# Redesigning a nanobody against a Streptomyces RelE/ParE toxin

The target was a type II toxin-antitoxin system RelE/ParE family toxin from Streptomyces.

Target sequence: MYKLRYSPPVEAVWDSLPDQARDEFTRAIAAACDDPWKHTKPRGEDPRDVRRILHLQHTVAGLLIMEAATFGRIYVDSLDYLS

Starting nanobody, numbered sequentially along the chain: EVQLVESGGGLVQAGDSLRLSCTASGRTVSRSTTAWFRQAPGKEREFVSVILLKLGLIDYADSVRGRFSISADSAKNTVYLQMNSLKPEDTAVYYCAVSSGESQIFSPDEEDYAHWGQGTQVTVSS

Co-folded model of the target and the binder:
């Protein structure tokens, strides 16, 4: 499991999402914490790009993968509500 | 002062279920991150499950996924660990831990947790 980090603006958007969008995004983030390489897409063409996109039905998020010796980290650096 | 009290441990047979409880005082579980860890004799303490109730985030170690379920009752200020299909390998002292203040962590790392219970023994015989 990776450690989760997120910015104050992202937290504010996450906390304010409608229930359906919030539940969808929350489940997807938990899956990304288990294996971010499997559960996100690269921002560009390189599959090893640490800059990831999580595009769901109700939200789109930018993530950054940071590997480490013991526990890797995931930063959610953007979150936008789609509707 | 933050205090955590685990309960619900015991001696059971393989395949049985147990529910552990972690009741907090001096801290509101609904605004904190609470995790379960376990330590078997002669082994390092390992992550079991985590809940960040404010955001609805839950996760599990691979060894317990699909068998264990974490939940919370905010009115009782209590976090639960429902342990189904118990195996001898689940034998350990189980600890609950909570983040410092209202920190918004979501982490398998024991170093991220400030307050710990005394632990409750779970023994699973074959």
């Amino acid at each position: 499991m990776y450690k989760l980090r997120y910015s104050p603006p992202v937290e504010a958007v996450w906390d304010s999402l409608p229930d359906q969008a919030r539940d969808e995004f929350t489940r997807a983030i938990a899956a990304a914490c288990d294996d971010p390489w499997k559960h996100t897409k690269p921002r560009g063409e390189d599959p090893r790009d640490v800059r990831r996109i999580l595009h769901l039905q109700h939200t789109v998020a930018g993530l950054l993968i940071m590997e480490a010796a013991t526990f890797g980290r995931i930063y959610v650096d953007s979150l936008d509500y789609l509707s | 002062e933050v205090q955590l009290v685990e309960s619900g441990g015991g001696l059971v047979q393989a395949g049985d279920s147990l529910r552990l409880s972690c009741t907090a005082s001096g801290r509101t579980v609904s605004r904190s991150t609470t995790a379960w860890f376990r330590q078997a004799p002669g082994k390092e303490r390992e992550f079991v499950s985590v809940i960040l109730l404010k955001l609805g985030l839950i996760d599990y170690a691979d060894s317990v996924r699909g068998r264990f379920s974490i939940s919370a009752d905010s009115a009782k200020n209590t976090v639960y660990l429902q342990m189904n299909s118990l195996k001898p390998e689940d034998t350990a002292v189980y600890y609950c831990a909570v983040s410092s203040g209202e920190s918004q962590i979501f982490s398998p790392d024991e170093e991220d947790y400030a307050h710990w219970g005394q632990g409750t023994q779970v023994t699973v015989s074959s």

All structures and binding effects described here were predicted by computer rather than measured.

1. The first candidate was Gly56Asp, in CDR2, where the glycine only grazed the target's Thr26. The predicted outcome was a large loss of affinity. No reliable pose emerged, perhaps because this spot had little room for a charged side chain or needed glycine's flexibility. The starting nanobody remained the working design.

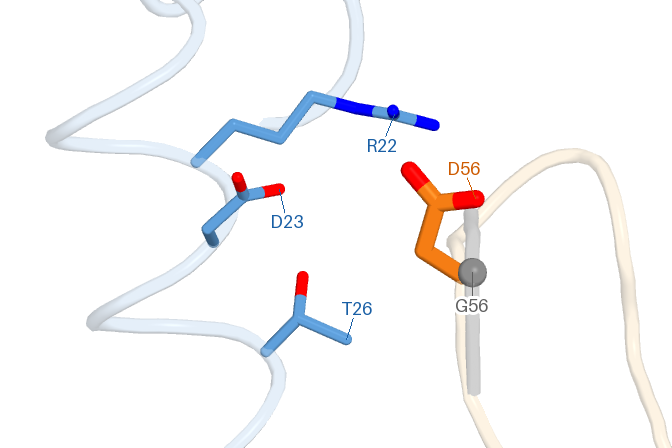
Gly56Asp overlaid on the earlier pose near target Arg22, Asp23 and Thr26, with the old side chain gray, the new one orange and target residues blue. In every panel, a dashed line is a polar contact in that particular model; a bond that most other predictions lack is treated as absent in the text.

2. Leu55Tyr replaced a CDR2 leucine that rested against target Tyr6 and Trp14 and hydrogen-bonded through its backbone to Thr26. This variant was predicted to bind more tightly and became the working design. Tyrosine gave up the Thr26 bond but kept both aromatic neighbors, and it touched and hydrogen-bonded to target Asp15. The binder's Leu52 also met target Tyr6. A ring with a polar tip probably suited this aromatic patch with an acidic edge.

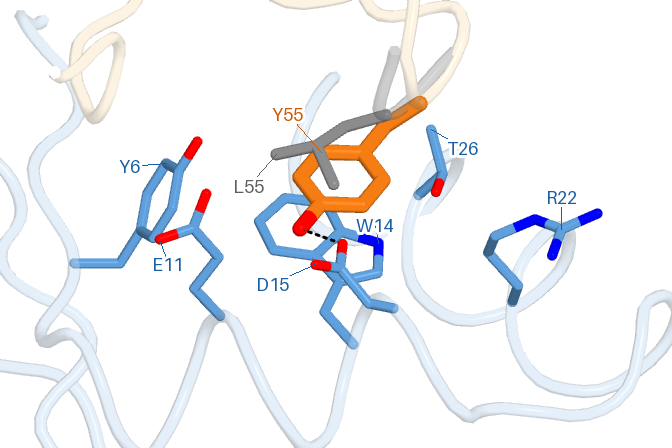
Leu55Tyr with target Tyr6, Trp14 and Asp15.

3. Phe106Val changed a CDR3 residue that lay against target Met1, Leu4 and Cys33 and paired backbones with Leu4. The computed verdict was greatly reduced binding. Valine kept its Leu4 contacts but lost the other two, and the binder's Leu57 left target Ala30. Despite a new backbone bond from binder Gln104 to target Tyr6, the smaller side chain apparently left a hydrophobic patch underfilled.

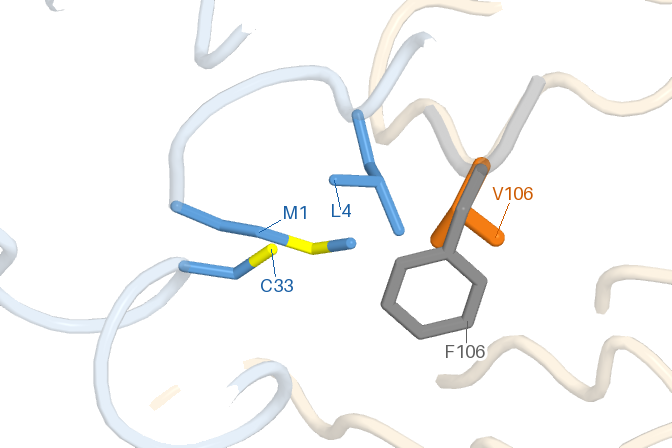
Phe106Val with target Met1, Leu4 and Cys33.

4. Tyr55Phe, Gln104Trp and Ile105Val came together. Tyr55 had engaged target Tyr6, Trp14 and Asp15, while in CDR3, Gln104 touched target Tyr6 and hydrogen-bonded to Glu11, and Ile105 leaned on target Arg5. The prediction was a steep loss of affinity, with no dependable pose. Removing two hydrogen-bonding groups may have mattered, but no single substitution could be blamed.

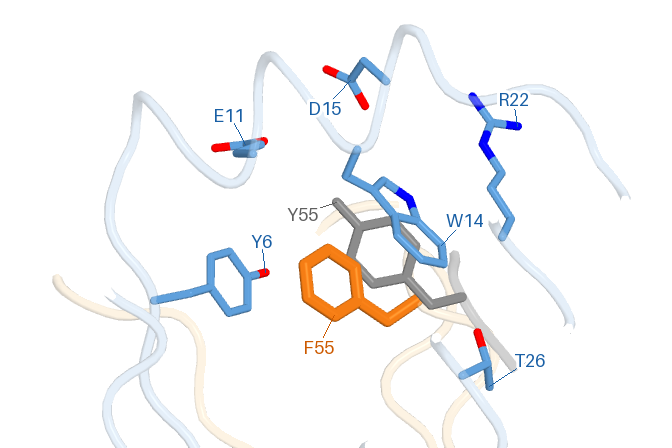
Tyr55Phe with target Tyr6, Trp14 and Asp15.

5. Leu52Gly removed a CDR2 side chain that sat against target Tyr6. The variant was expected to bind less tightly than the working design. Glycine made no lasting contact, the binder's Leu57 lost target Ile29 and Ala30, and its Gln104 lost the bond to target Glu11. The leucine may have braced the loops as well as covering the target's ring.

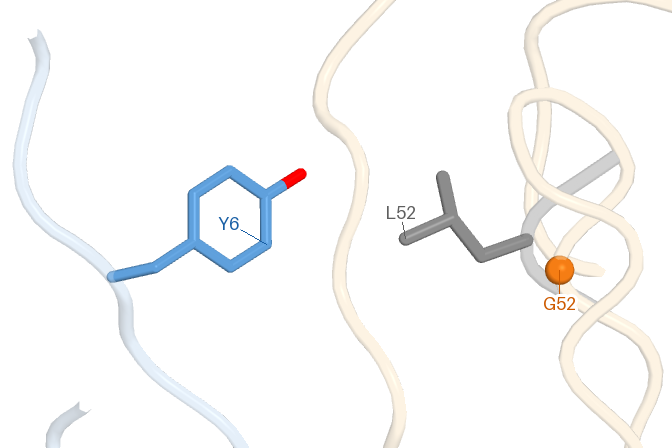
Leu52Gly with target Tyr6.

6. Phe106Tyr added a hydroxyl to the ring lying on target Met1, Leu4 and Cys33. The modelled verdict was improved binding, making this the working design. Tyrosine preserved all three contacts and the backbone bond. Binder Gln104 gained packing on target Glu11, while binder Phe47 and Leu57 lost target Met1 and Ile29, respectively. The hydroxyl had no evident partner, so the contacts did not explain the gain.

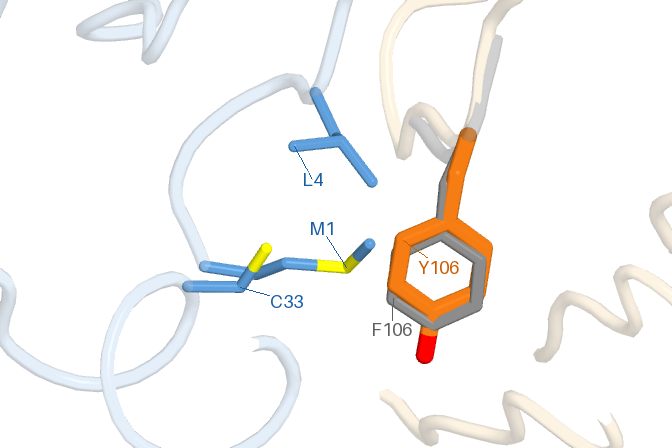
Phe106Tyr with target Met1, Leu4 and Cys33.

7. Gln104Arg replaced a glutamine that touched target Tyr6 and Glu11, pairing backbones with the first and hydrogen-bonding to the second. The predicted outcome was a large loss of affinity. Although a positive charge near a glutamate looked reasonable, no trustworthy pose appeared in this sequence background, leaving the cause unclear.

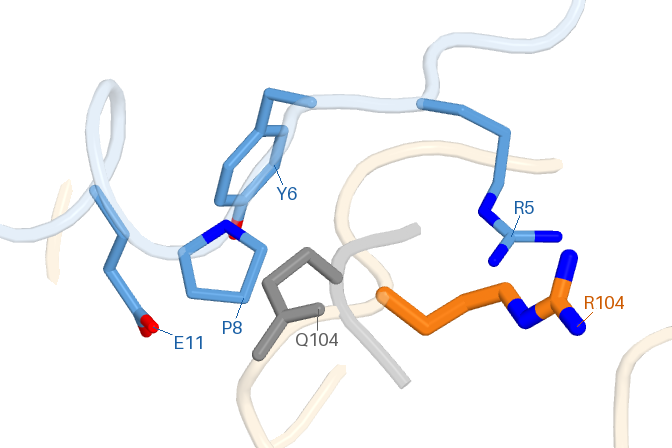
Gln104Arg overlaid on the earlier pose, with target Arg5, Tyr6, Pro8 and Glu11.

8. Asp112Gly removed a CDR3 carboxylate that formed a salt bridge with target Lys3. This variant was predicted to bind far less tightly, and its position on the target was uncertain. Losing the charge pair was a plausible cause, though glycine could also have loosened the loop.

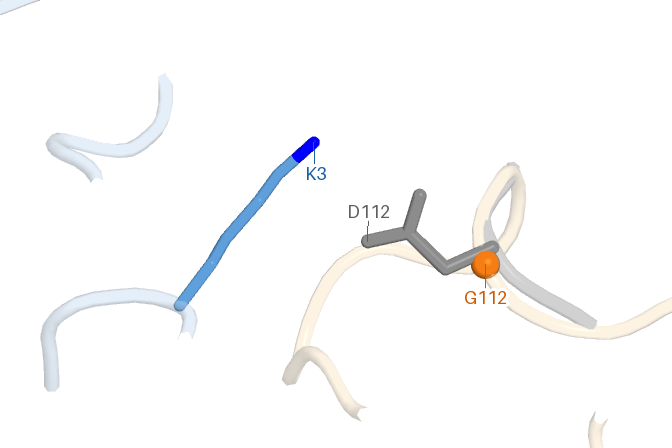
Asp112Gly overlaid on the earlier pose, with target Lys3.

9. Gln104His put a ring in place of the glutamine beside target Tyr6 and Glu11. The computed verdict was sharply reduced binding. Histidine touched both and still hydrogen-bonded to Glu11, but the backbone pairing with Tyr6 disappeared. Binder Leu52 and Tyr55 also came off target Tyr6, and Tyr55 stopped packing on target Asp15. The stiffer side chain seemed to unsettle both loops.

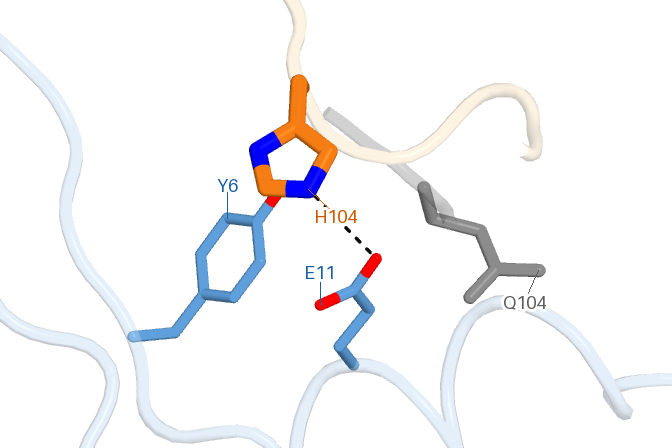
Gln104His with target Tyr6 and Glu11, the earlier binder overlaid on the new pose.

10. Tyr55His shrank the ring that spanned target Tyr6, Trp14 and Asp15. The prediction was a loss of affinity. Histidine held only Trp14, probably because it was too short to bridge the patch. Binder Phe47 and Leu57 regained target Met1 and Ile29, but binder Asp59 moved near target Asp34, bringing like charges together.

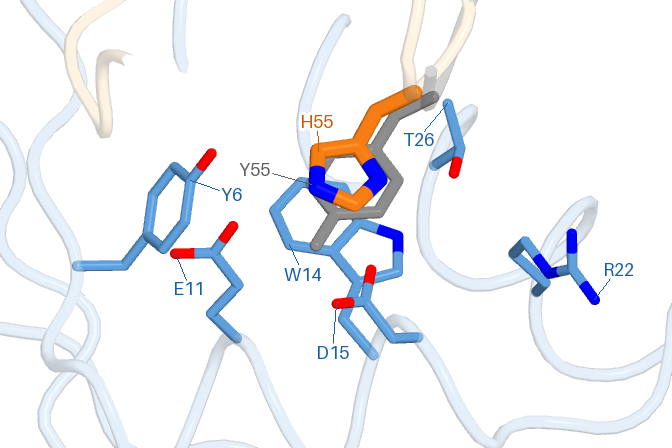
Tyr55His with target Tyr6, Trp14 and Asp15.

11. Next came Tyr55Leu, Asp59Thr and Pro108Glu. Tyr55 had its hydrogen bond to target Asp15, CDR2's Asp59 touched target Met1, and CDR3's Pro108 nestled against target Met1, Lys3 and Phe71. The variant was expected to bind much less tightly. Leucine traded Asp15 for the Thr26 backbone bond, while threonine and glutamate touched only Met1. Other contacts shifted too, with binder Leu57 leaving target Trp14 and Thr26. Lost packing in both loops probably contributed.

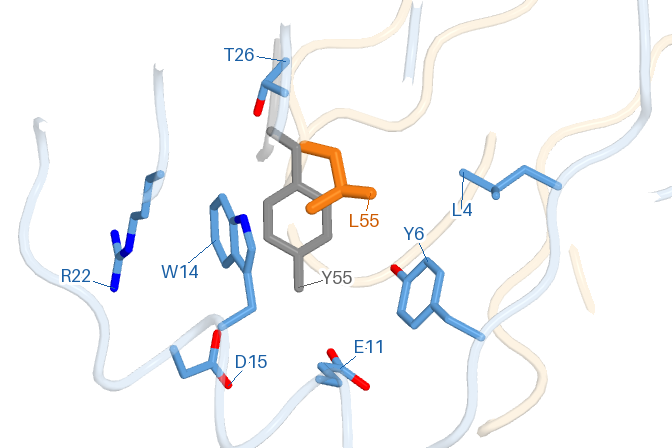
Tyr55Leu with target Tyr6, Trp14, Asp15 and Thr26.

12. Ser99Glu, Gln104Arg and Glu111Asn all fell in CDR3. Ser99 and Glu111 had no stable target contacts, whereas Gln104 engaged target Tyr6 and Glu11. The predicted verdict was improved binding, and this became the working design. Arginine kept the backbone pairing, added a hydrogen bond to Tyr6's backbone, and lay along target Tyr6, Pro8 and Glu11. Binder Leu57 recovered target Ile29. Glu99 and Asn111 made no steady contact, but since arginine alone had fared badly, one or both may have helped the loop accommodate it.

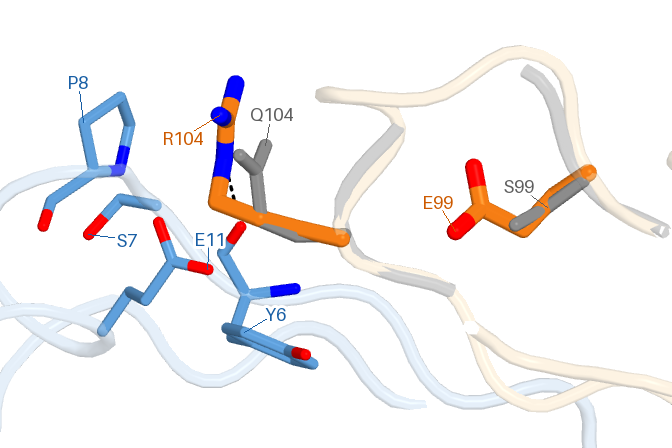
Gln104Arg and Ser99Glu with target Tyr6, Ser7, Pro8 and Glu11.

13. Tyr55His, Tyr106Phe and Pro108Ile altered residues that covered, respectively, the target's Tyr6, Trp14 and Asp15; its Met1, Leu4 and Cys33; and its Met1, Lys3 and Phe71. The predicted outcome was a large loss of affinity, without a credible pose. Histidine at 55 and phenylalanine at 106 had each trailed tyrosine before, so the effect of replacing proline could not be separated.

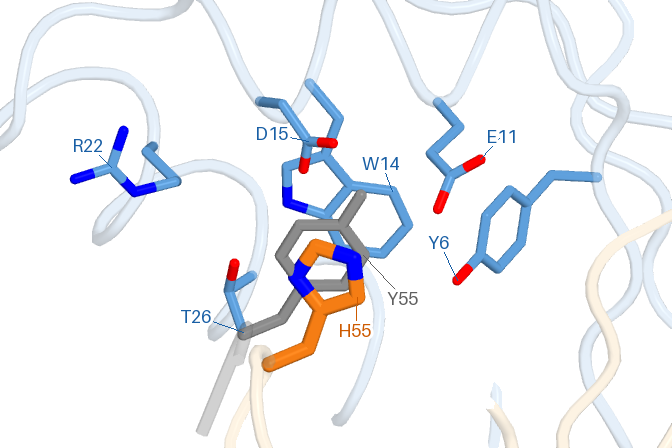
Tyr55His with target Tyr6, Trp14 and Asp15.

14. Tyr55Phe, Leu57Phe and Tyr106Asp changed both tyrosines again, along with a CDR2 leucine tucked against target Trp14, Thr26, Ile29 and Ala30. This variant was predicted to bind far less tightly, and it could not be placed reliably. A charge on the hydrophobic patch under position 106 was one suspect, alongside crowding at 57 and the missing hydroxyl at 55.

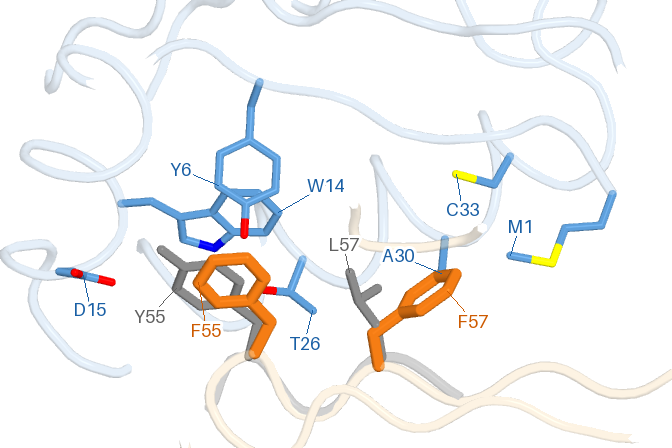
Tyr55Phe and Leu57Phe overlaid on the earlier pose, with target Tyr6, Trp14, Asp15, Thr26 and Ala30.

15. Lys54Leu replaced a CDR2 lysine that formed salt bridges with target Glu11 and Asp15. The computed verdict was reduced binding. Leucine merely brushed Asp15, suggesting that this acidic face of the helix favored a positive partner.

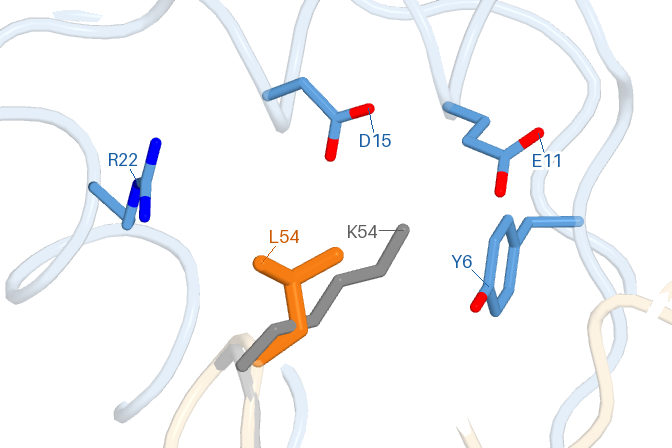
Lys54Leu with target Glu11 and Asp15.

16. Tyr55Leu, Ile105Val and Tyr106Phe trimmed residues whose contacts included target Asp15, Arg5 and Cys33, respectively. The prediction was a loss of affinity. Valine still touched Arg5, but leucine swapped Asp15 for the Thr26 backbone bond, phenylalanine lost Cys33, and binder Leu57 left target Trp14. Undoing two earlier gains could have accounted for the decline, leaving valine's role unknown.

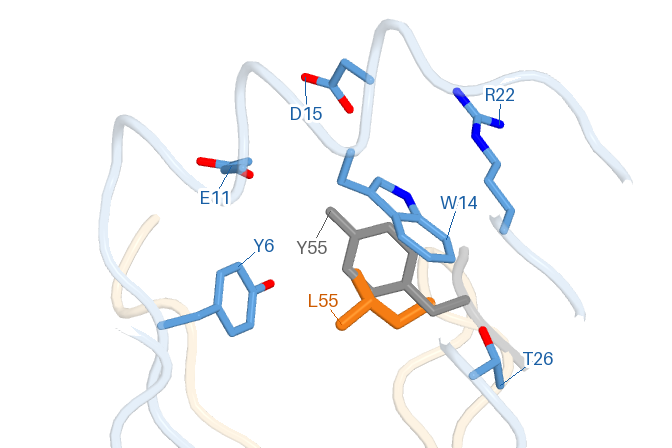
Tyr55Leu with target Tyr6, Trp14, Asp15 and Thr26.

17. Arg31Lys, Tyr106Gln and Ser107Gly came together. Arg31, in CDR1, skimmed target Asp15, Tyr106 covered target Met1, Leu4 and Cys33, and Ser107 touched target Lys3. The variant was expected to bind much less tightly. Lysine and glycine had no lasting contacts, and glutamine only grazed target Tyr6, losing the Leu4 backbone bond. Binder Arg104 gained a salt bridge to target Glu11, but binder Val50 and Leu57 each shed a contact. The missing ring was a likely contributor, though it was not isolated here.

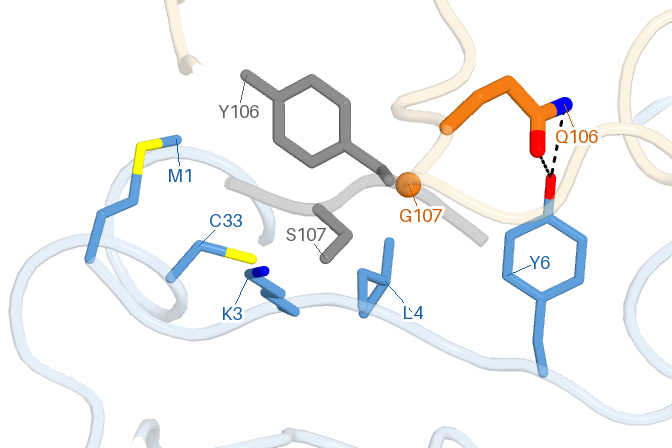
Tyr106Gln and Ser107Gly with target Met1, Lys3, Leu4, Tyr6 and Cys33.

18. Asp109Asn neutralized a CDR3 residue that touched target Lys3 and Phe71 and formed a salt bridge with the lysine. The modelled verdict was reduced binding. Asparagine kept only Phe71, and a new salt bridge between binder Arg104 and target Glu11 did not compensate. Because the two side chains have similar shapes, charge was probably what mattered.

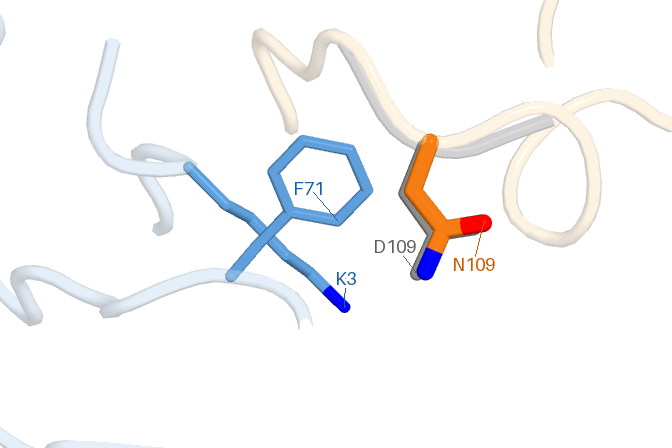
Asp109Asn with target Lys3 and Phe71.

19. Arg104Ser shortened the residue stretched along target Tyr6, Pro8 and Glu11. The predicted outcome was a loss of affinity. Serine touched Tyr6 and hydrogen-bonded to Glu11, but lost Pro8 and both bonds to Tyr6's backbone. Binder Asp59 also approached target Asp34. In this background, arginine's reach appeared useful.

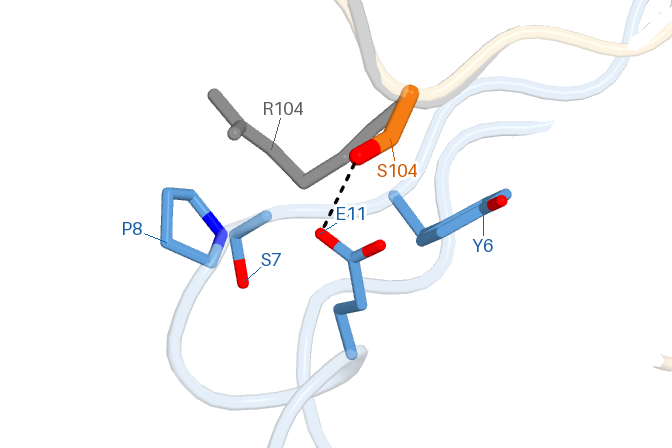
Arg104Ser with target Tyr6, Pro8 and Glu11.

Candidate 12 was the best overall, carrying Leu55Tyr, Ser99Glu, Gln104Arg, Phe106Tyr and Glu111Asn. It had a confidently modelled interface and was predicted to bind far better than the starting nanobody.

Final sequence: EVQLVESGGGLVQAGDSLRLSCTASGRTVSRSTTAWFRQAPGKEREFVSVILLKYGLIDYADSVRGRFSISADSAKNTVYLQMNSLKPEDTAVYYCAVESGESRIYSPDENDYAHWGQGTQVTVSS

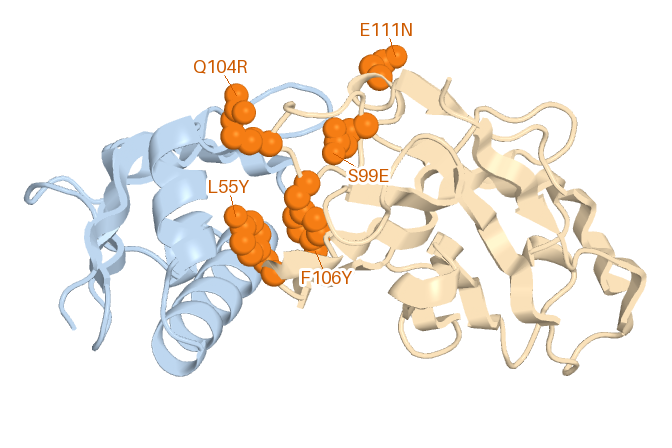
The final complex, with the target pale blue, the binder pale orange and side chains that differ from the start shown as orange spheres.

The predictions favored a CDR3 that paired backbones with the target's strand, through binder positions 104 and 106 to target Tyr6 and Leu4. Position 106 needed an aromatic ring over target Met1, Leu4 and Cys33, with tyrosine the best tried. At 104, arginine was favored only in the company of Glu99 and Asn111. Binder Asp109 and Asp112 supplied negative charge for target Lys3, beside the packing provided by Pro108.

In CDR2, the predictions favored tyrosine at 55 to span target Tyr6, Trp14 and Asp15, lysine at 54 to meet target Glu11 and Asp15, and leucine at 52 to cover target Tyr6. Binder Leu57 lay against the target's helices, though it was never varied alone. The changes to avoid were shrinking the residues at 52, 55 or 106, removing the charges at 54, 109 or 112, and introducing aspartate at 56 or histidine at 104.